# Reading an antibody interface on an ArnR1-like protein

The starting design is an antibody Fv, a pair of heavy and light variable domains, set against an ArnR1-like winged helix-turn-helix domain-containing protein from Thermoplasmata. All structures and outcomes here are computed, and none has been measured.

Target: MNFIIKLLIMEEGFVLSNKFRKVVFNELITSDANARDISKKHHIPLSAVERAIKDLEGAGLIKEDKDRYTLTKEGEKLAEKLKRQMI

Starting design: VH: QVQLQESGPGLVKPSQTLSLTCTVSAYPTTSLYFWNWIRQHPGKGLEWIGYIDYSGSTDYNPSLKSRVTISRDTSKNQFSLKLSSVTAADTAVYYCARSIGRRGFQSWGQGTTLTVSS VL: DIQMTQSPSSLSASVGDRVTITCRASQNIDEVLAWYQQKPGKVPKPLIYSADTLQSGVPSRFSGSGSGTDFTLTISSLQPEDVATYFCHQNYDLPQTFGAGTKLELK

Co-folded model of the target and the binder:
């Protein structure tokens, strides 16, 4: 297995293995958002959203821009991969 | 916050086996990360030795592969390096480090100096 | 193996100067490139990952750019605490490899 492919599979598993990381990541595919907006929209405790954000940021998949979160380039590549799998 | 701490001997004789242990806090070594060993030579800079990943799989630098074993003790939340048949060229500061995905090494131990001398 | 060639190997600059350090990969590594800062007697500290993404807590005077084989670390206005050795690192293919470092000193 090519090492870069192993890294991408690992990142995919990191997102999909936790329900809150999955919700947060999917929301940020379509829009920038802060933790409170995500918590209200998806009816998830703010603390759980904040933990998922910290995890995803620690993995380099999302970043903070001012008062909102967006996908990084790495996050965008992963999002494209996930889209292809759903088709 | 994750913390990593290396432990082992400071001095090893030529031809012996170096054994180092990294103790990991705050995160289990079975979580979705890579657990790496890296060394820094006074004259050569940084060299990646290898990793053990979350599943227990290993990959090693080909330059060291014949002499290196990385292993994990999940009950102690530790991972270890064994380097056999050491020579003076193995004198370096040894670091353990955690990485995830394409991001590189986000957390490093403090390093431990190994000197190979007769 | 992918060689990472850093230049310059050392440089001296004054406080307030714009500093540029380059790193060249012997093969395409996309944007899978990180930068680390190492002060004497300390462990390397992550600065930048994915070529241009600033690590949390790193001052905004640091920036990175590049993709493919040519990468640049820039300090827009050098500060005294930026005296260190800087390493680039590729995590695209095994073995993972580092540049030889750029030692940055004050004039």
């Amino acid at each position: 297995m090519n090492f870069i492919i192993k890294l991408l599979i690992m990142e995919e598993g990191f997102v999909l293995s936790n329900k809150f990381r999955k919700v947060v990541f999917n929301e940020l595919i379509t829009s920038d958002a802060n933790a409170r907006d995500i918590s209200k929209k998806h009816h998830i405790p703010l603390s759980a959203v904040e933990r998922a954000i910290k995890d995803l940021e620690g993995a380099g998949l999302i970043k903070e821009d001012k008062d909102r979160y967006t996908l990084t380039k790495e996050g965008e590549k992963l999002a494209e991969k996930l889209k292809r799998q759903m088709i | 916050q994750v913390q990593l701490q290396e432990s082992g001997p400071g001095l090893v004789k030529p031809s012996q086996t170096l054994s180092l242990t990294c103790t990991v806090s705050a995160y289990p070594t079975t979580s979705l990360y890579f657990w790496n060993w890296i060394r820094q030579h006074p004259g050569k800079g940084l060299e990646w030795i290898g990793y053990i990943d979350y599943s227990g799989s290993t990959d090693y630098n080909p330059s060291l592969k014949s002499r290196v074993t990385i292993s994990r003790d999940t009950s102690k939340n530790q991972f270890s390096l064994k380097l056999s048949s050491v020579t003076a060229a193995d004198t370096a500061v040894y670091y353990c480090a955690r990485s995830i995905g394409r991001r590189g090494f986000q957390s490093w131990g403090q390093g431990t100096t190994l000197t190979v001398s007769s | 193996d992918i060689q990472m060639t850093q230049s310059p190997s050392s440089l001296s600059a004054s406080v307030g100067d714009r500093v540029t350090i380059t790193c060249r990969a012997s093969q395409n590594i996309d944007e899978v490139l990180a930068w680390y800062q190492q002060k004497p007697g300390k462990v390397p500290k992550p600065l930048i990952y994915s070529a241009d993404t600033l690590q949390s807590g790193v001052p905004s005077r640091f920036s990175g750019s590049g993709s493919g084989t040519d990468f640049t670390l820039t300090i827009s206005s050098l500060q005294p605490e930026d005296v260190a050795t800087y390493f680039c690192h590729q995590n695209y293919d095994l073995p993972q490899t580092f540049g030889a470092g750029t030692k940055l000193e004050l004039k």

Antibody residues carry H: or L: for the heavy or light chain and are numbered sequentially along each. Residues without a prefix belong to the target.

The antibody sits across the target's first helix, with H:Phe34 against Phe3, Lys6, Leu7 and Met10, and H:Leu32 against Phe14. The third heavy-chain loop, CDR-H3, reaches Glu11 and the patch around Ala59. The light chain covers Phe3 and Ile4 and forms salt bridges from L:Glu31 to Lys77 and from L:Asp52 to Lys73.

Each step is compared with the working design, the best so far.

## Step 1

What happens when H:Arg102, in CDR-H3, changes to Lys?

Prediction: Affinity stays about level, and the arginine remains. It lies against Ile4, Leu7, Leu8 and Glu74 and makes a salt bridge and a backbone hydrogen bond to Glu11. Lysine, in a shifted pose, keeps Ile4 and Glu74 but lets the others go. Contacts gained elsewhere may compensate, and both side chains hold a positive charge near Lys77.

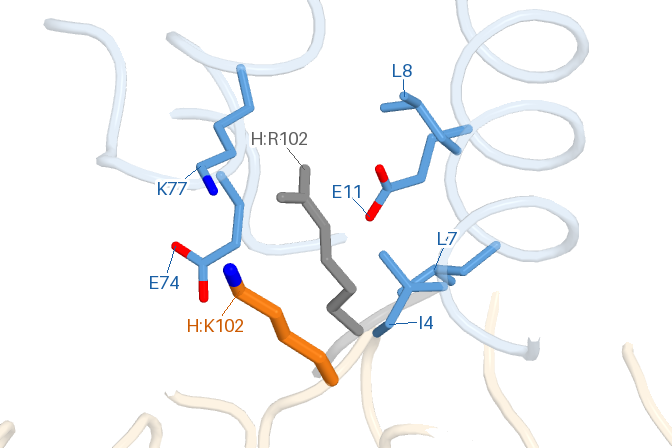
H:Arg102 to Lys near Ile4, Glu11, Glu74 and Lys77, with the old side chain gray, the new one orange and target residues blue. Only one of the repeated predictions is pictured each time, with dashes for its possible hydrogen bonds; the text counts only contacts that most of the models share.

## Step 2

What about changing its neighbor H:Gly101 to Ser?

Prediction: The effect is positive, and serine joins the working design. Glycine only grazes Leu7, Met10 and Glu11, whereas the serine hydroxyl donates a hydrogen bond to Glu11. That bond may help here, but the pose also moves: H:Leu32 gains Glu11 and Ala59, while H:Arg102 leaves Leu7 and Leu8.

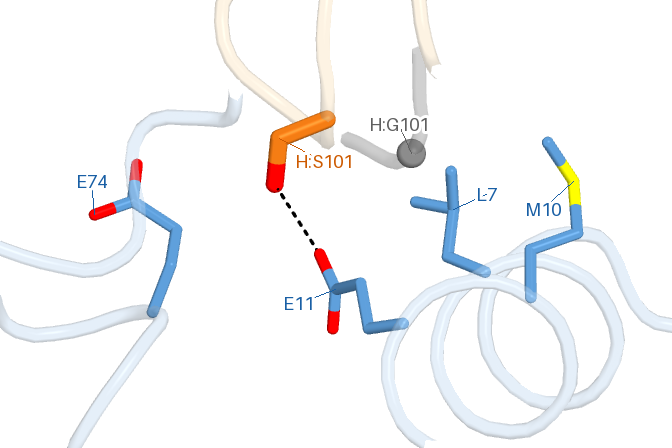
H:Gly101 to Ser beside Leu7, Met10 and Glu11.

## Step 3

How does the same loop respond to H:Ile100 to Val?

Prediction: The replacement is harmless but gains nothing, so it is not kept. Both branched side chains rest on Ala59, suggesting that isoleucine's extra carbon does little.

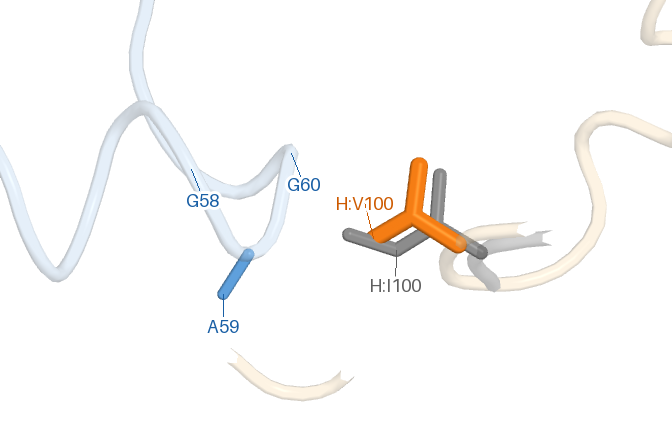
H:Ile100 to Val beside Gly58, Ala59 and Gly60.

## Step 4

In CDR-L3, what follows from L:Tyr92 to Leu?

Prediction: Affinity falls, and tyrosine stays. Either residue lies against Ile4, so the contacts do not explain the loss.

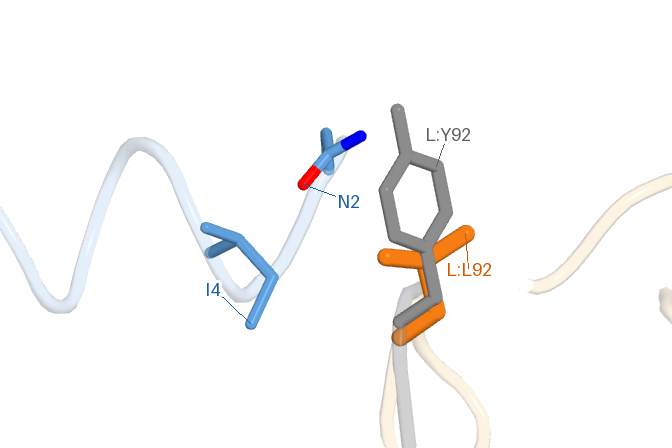
L:Tyr92 to Leu near Asn2 and Ile4.

## Step 5

What if H:Ile100 to Pro, L:Asp52 to Glu and L:Tyr92 to Phe come together?

Prediction: The combination greatly destabilizes the complex and is dropped. The original residues meet Ala59, Lys73 and Ile4, respectively, but the variant cannot be placed reliably. Proline restricts the backbone and could distort CDR-H3, though the blame cannot be assigned to one replacement.

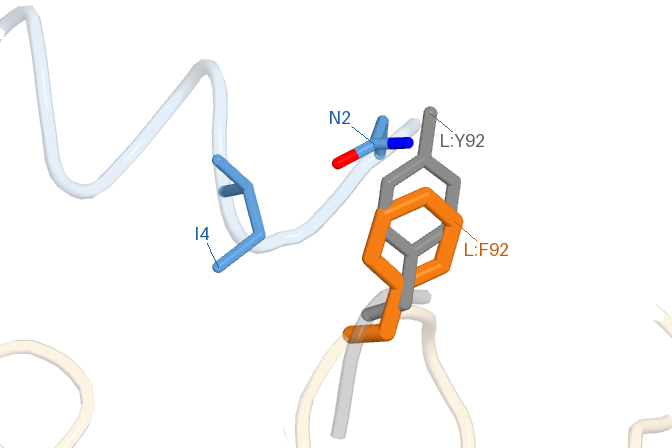
L:Tyr92 to Phe, with Asn2 and Ile4.

## Step 6

How does L:Tyr92 to Val fare?

Prediction: Binding is essentially unchanged, and the working design stands. Valine preserves the Ile4 contact, and its backbone forms hydrogen bonds with those of Met1 and Ile4. An aromatic ring therefore seems unnecessary, and the backbone bonds may explain why valine does better than leucine.

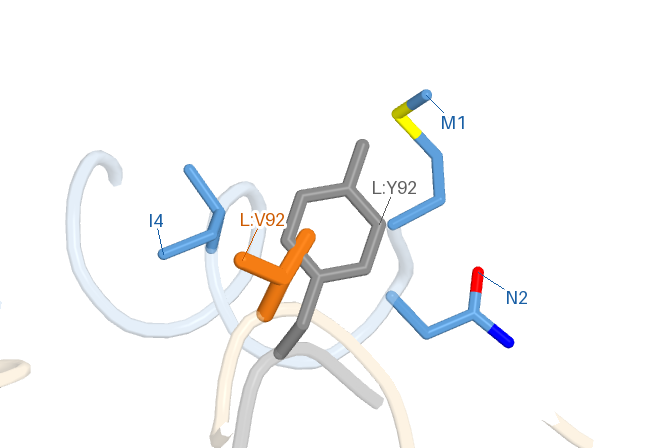
L:Tyr92 to Val beside Met1, Asn2 and Ile4.

## Step 7

What comes of combining H:Leu32 to Ile, H:Ile100 to Val and H:Arg102 to Glu?

Prediction: Together they strengthen binding, and all three are carried forward. H:Ile32, in CDR-H1, trades Glu11 for the more hydrophobic Met10 while keeping Phe14 and Ala59. H:Val100 stays on Ala59. H:Glu102 rests on Ile4 and Glu74 as arginine did, and adds a salt bridge to Lys77, at the price of a like charge near Glu74.

Valine alone was neutral, so the gain probably comes from the other replacements, whose shares cannot be separated.

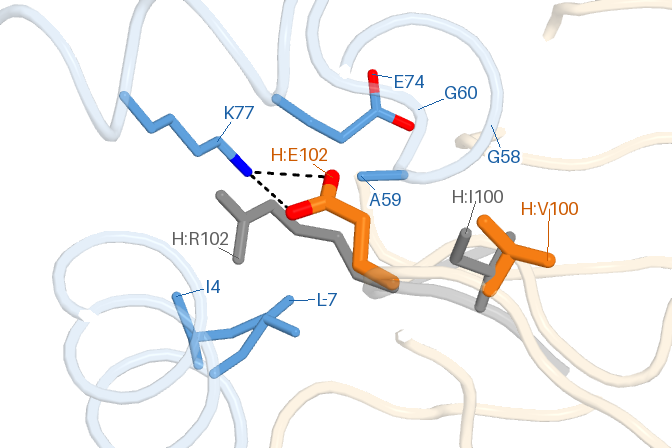
H:Arg102 to Glu and H:Ile100 to Val among Ile4, Ala59, Glu74 and Lys77.

## Step 8

What is the effect of H:Tyr33 to Arg, H:Tyr54 to Val and H:Ser101 to Ile together?

Prediction: It is strongly negative, and none is kept. Beforehand, H:Tyr33 brushes Gly58, H:Tyr54 covers Met10 and H:Ser101 bonds to Glu11. Afterward there is no dependable pose. Isoleucine lacks the hydroxyl and might crowd the helix, but the cause is unresolved.

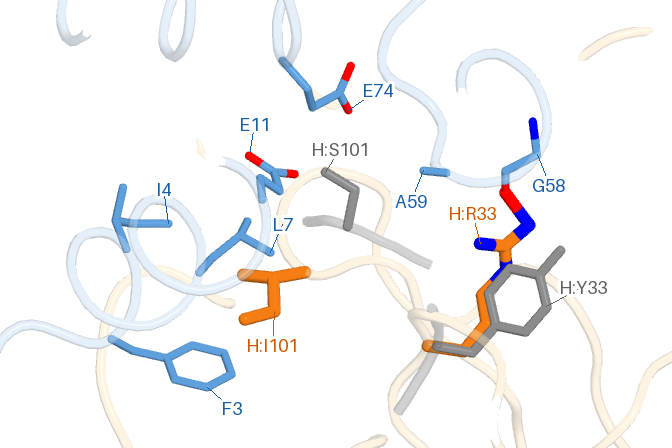
H:Ser101 to Ile and H:Tyr33 to Arg near Leu7, Glu11, Gly58 and Ala59.

## Step 9

In the light-chain framework, what does L:Tyr49 to Lys do?

Prediction: Affinity drops sharply, so tyrosine is retained. It only skims Glu74, and lysine finds no lasting partner despite that nearby acid. So little contact cannot account for the loss. Perhaps the ring supports the antibody's own loops.

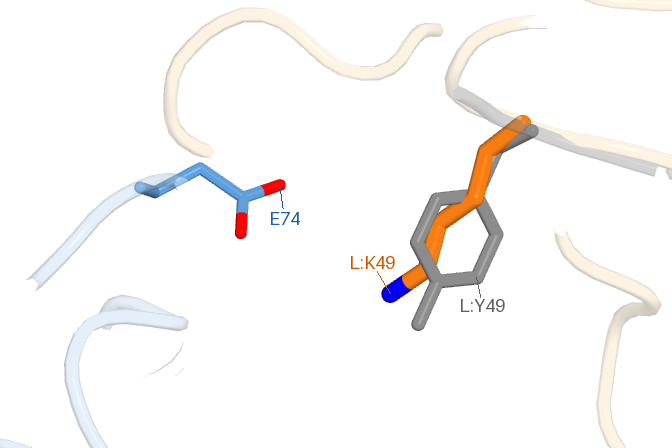
L:Tyr49 to Lys near Glu74.

## Step 10

What happens with H:Tyr54 to Gly and L:Tyr92 to Gly?

Prediction: The pair stabilizes the complex, and both enter the working design. Position H:54, in CDR-H2, gives up Met10. Position L:92 loses its side-chain contact with Ile4, but its backbone now bonds to that of Asn2 as well as Phe3. Nearby, L:Asp30 reaches Met1 and the L:Leu94 backbone bonds to Asn2, while H:Glu102 no longer has its charge close to Glu74.

Glycine may let CDR-L3 settle against the start of the helix, where backbone NH groups lack helical partners. Neither replacement is tested alone, however.

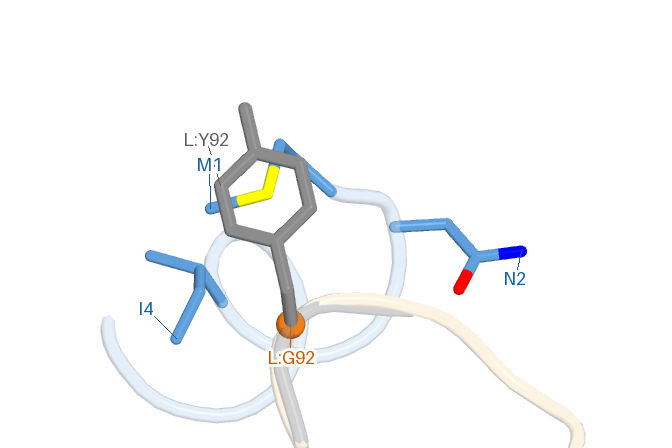
L:Tyr92 to Gly beside Met1, Asn2 and Ile4.

## Step 11

How does the design take H:Ile32 to His with H:Arg103 to Ile?

Prediction: Binding weakens greatly, and the pair is discarded. The pose becomes too uncertain to read. Histidine puts a polar ring where isoleucine met Met10, Phe14 and Ala59, and isoleucine cannot reproduce the salt bridge H:Arg103 now makes with Glu74. Either could be costly.

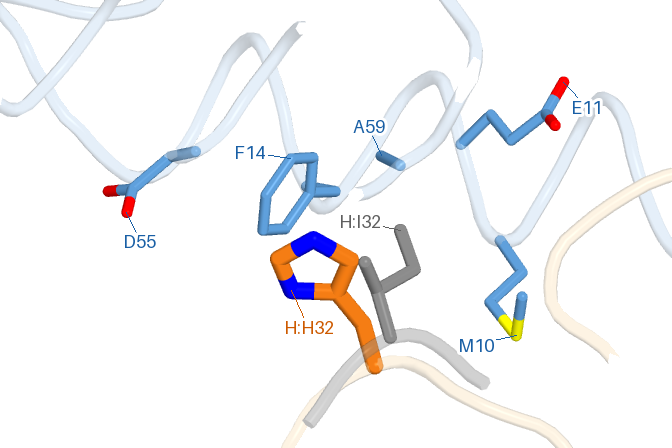
H:Ile32 to His, laid onto the earlier design's pose, near Met10, Phe14 and Ala59.

## Step 12

And H:Arg103 to Phe, with L:Ser50 to Thr and L:Leu94 to Phe?

Prediction: This set is very harmful and is left behind, with no trustworthy pose. In the working design, L:Ser50 lightly touches Lys73 and Glu74, and L:Leu94 rests on Phe3. Removing H:Arg103 is common to this step and the previous one, which hints that its bridge to Glu74 matters without proving it.

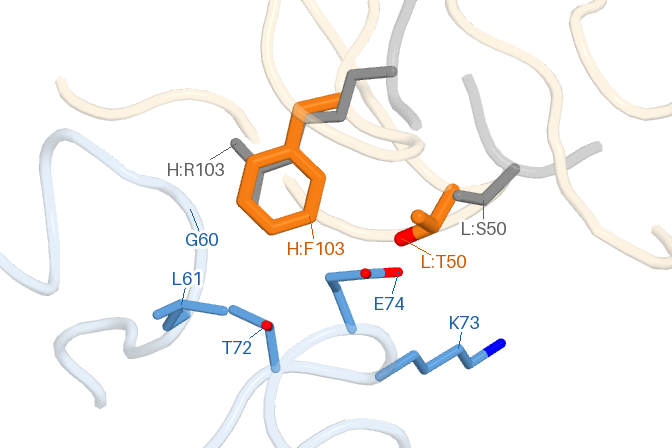
H:Arg103 to Phe and L:Ser50 to Thr near Gly60, Lys73 and Glu74.

## Step 13

Where do H:Ile32 to Phe and L:Gly92 to Leu lead?

Prediction: Affinity falls, and neither is adopted. Phenylalanine keeps isoleucine's partners and adds Glu11. Leucine restores contact with Ile4 but loses the backbone bond to Asn2, and the links from L:Asp30 to Met1 and L:Leu94 to Asn2 disappear. Leucine was also unfavorable in step 4, making it the likelier cause, though phenylalanine may contribute.

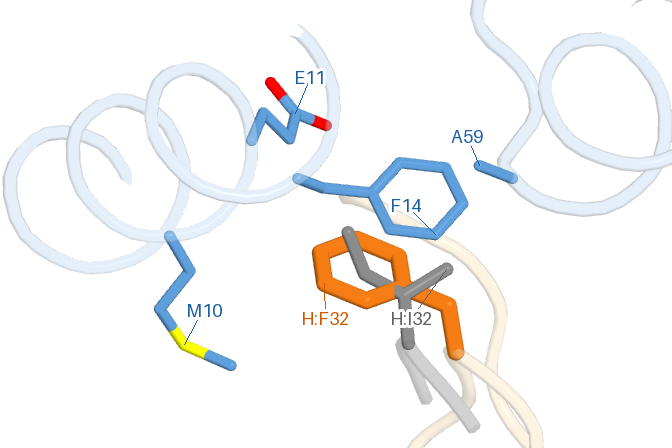
H:Ile32 to Phe among Met10, Glu11, Phe14 and Ala59.

## Step 14

In CDR-H1, what does H:Phe34 to Gln change?

Prediction: The effect is about neutral, and phenylalanine stays. Its ring spans Phe3, Leu7 and Met10, while glutamine reaches only Phe3. A new backbone bond from L:Gly92 to Ile4 and contact between L:Leu94 and Lys6 may offset the lost hydrophobic packing.

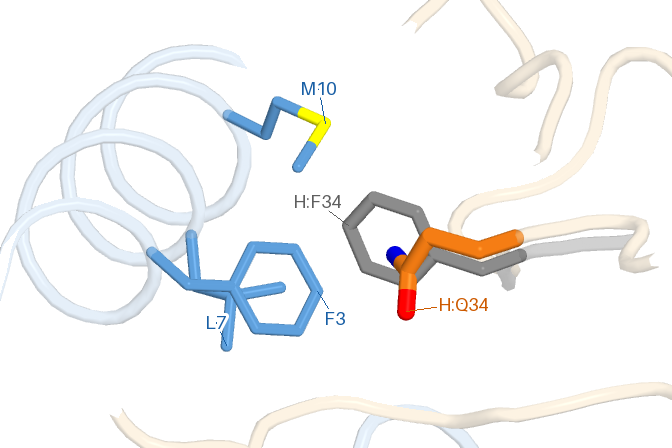
H:Phe34 to Gln beside Phe3, Leu7 and Met10.

## Step 15

In CDR-L1, what about L:Ile29 to Leu?

Prediction: Affinity hardly moves, and the working design is unchanged. Both isomers just graze Met1, so their different branching probably matters little. L:Asp93 loses its packing against Met1 at no apparent cost.

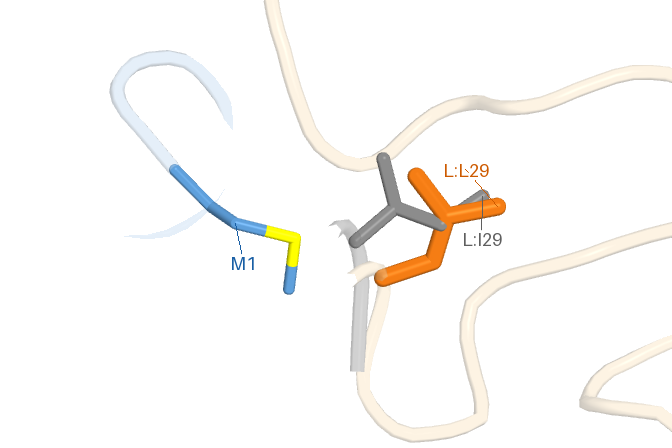
L:Ile29 to Leu near Met1.

## Step 16

What does L:Tyr49 to Phe do?

Prediction: It is harmless, though no improvement, so tyrosine remains. Both rings make only glancing contact with Glu74. Set beside the lysine result, this suggests that the ring matters and the hydroxyl is dispensable.

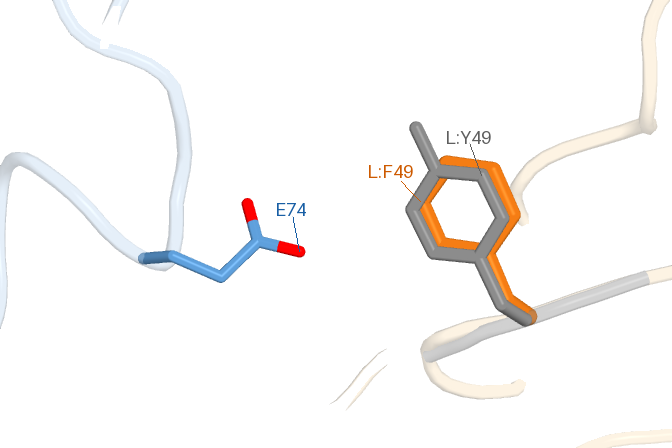
L:Tyr49 to Phe near Glu74.

## Step 17

What happens on changing H:Ser101 back to Gly?

Prediction: Binding is about the same, and serine is kept. Glycine loses the Glu11 hydrogen bond and only brushes Phe3, Leu7 and Glu11, while the charge of H:Glu102 again comes near Glu74. Serine's earlier advantage thus seems to depend on its surroundings, which have since changed.

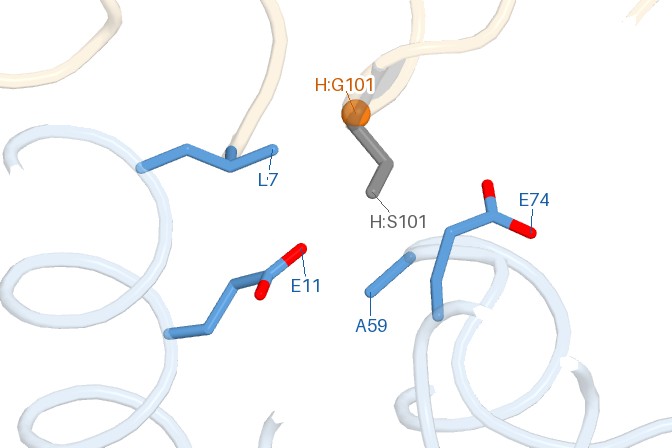
H:Ser101 to Gly near Leu7, Glu11 and Ala59.

## Step 18

What results from H:Ser101 to Asn with L:Gly92 to Glu?

Prediction: The pair weakens binding and is not kept. Asparagine leaves Glu11, lies against Leu7 and Glu74, and bonds to the Ala59 backbone. Glutamate keeps hydrogen bonds to Asn2 and Phe3, but L:Asp30 and L:Asp93 lose their packing on Met1, and L:Asp93 loses its bond to Asn2. A looser fit at the target's N-terminus may be responsible, although the replacements cannot be judged separately.

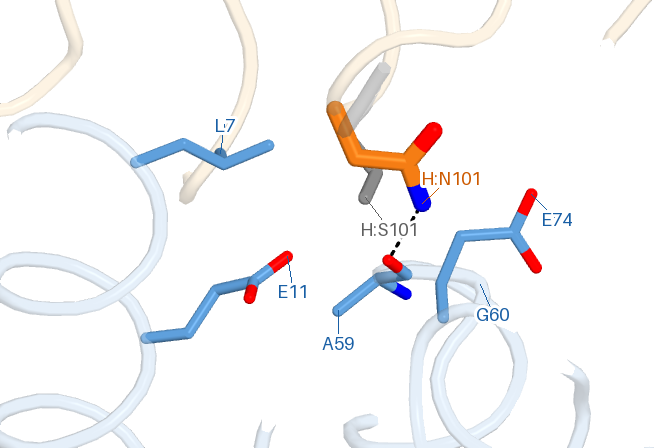
H:Ser101 to Asn among Leu7, Glu11, Ala59 and Glu74.

## The best design

The best design is the one from step 10. It carries H:Leu32 to Ile, H:Tyr54 to Gly, H:Ile100 to Val, H:Gly101 to Ser, H:Arg102 to Glu and L:Tyr92 to Gly. It is predicted to bind far better than the starting design, with a confidently modelled interface.

Final design: VH: QVQLQESGPGLVKPSQTLSLTCTVSAYPTTSIYFWNWIRQHPGKGLEWIGYIDGSGSTDYNPSLKSRVTISRDTSKNQFSLKLSSVTAADTAVYYCARSVSERGFQSWGQGTTLTVSS VL: DIQMTQSPSSLSASVGDRVTITCRASQNIDEVLAWYQQKPGKVPKPLIYSADTLQSGVPSRFSGSGSGTDFTLTISSLQPEDVATYFCHQNGDLPQTFGAGTKLELK

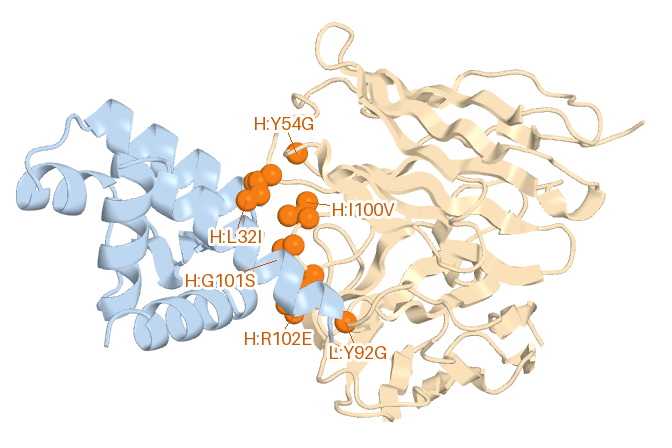
The whole final complex, with the target pale blue, the antibody pale orange and side chains that differ from the start as orange spheres.

## What this target wants

The predictions favor hydrophobic cover along the first helix and around Ala59. H:Ile32 meets Met10, Phe14 and Ala59, H:Val100 adds to the Ala59 patch, and H:Tyr51 and L:Leu94 flank Phe3. H:Phe34 spans Phe3, Leu7 and Met10, though glutamine is tolerated there.

Around that surface, they favor matched charges: H:Glu102 and L:Glu31 for Lys77, L:Asp52 for Lys73, H:Asp59 for Lys6, and H:Arg103 for Glu74. At the target's N-terminus they favor backbone hydrogen bonds from CDR-L3, with glycine at L:92 in the best design, alongside glycine at H:54. Position H:101 does well with a small residue, and L:49 with an aromatic ring.

The clearest things to avoid are lysine at L:49 and leucine at L:92. Proline at H:100, histidine at H:32, larger residues at H:101 and hydrophobic replacements for H:Arg103 also call for caution, though each appears only in combinations predicted to be harmful.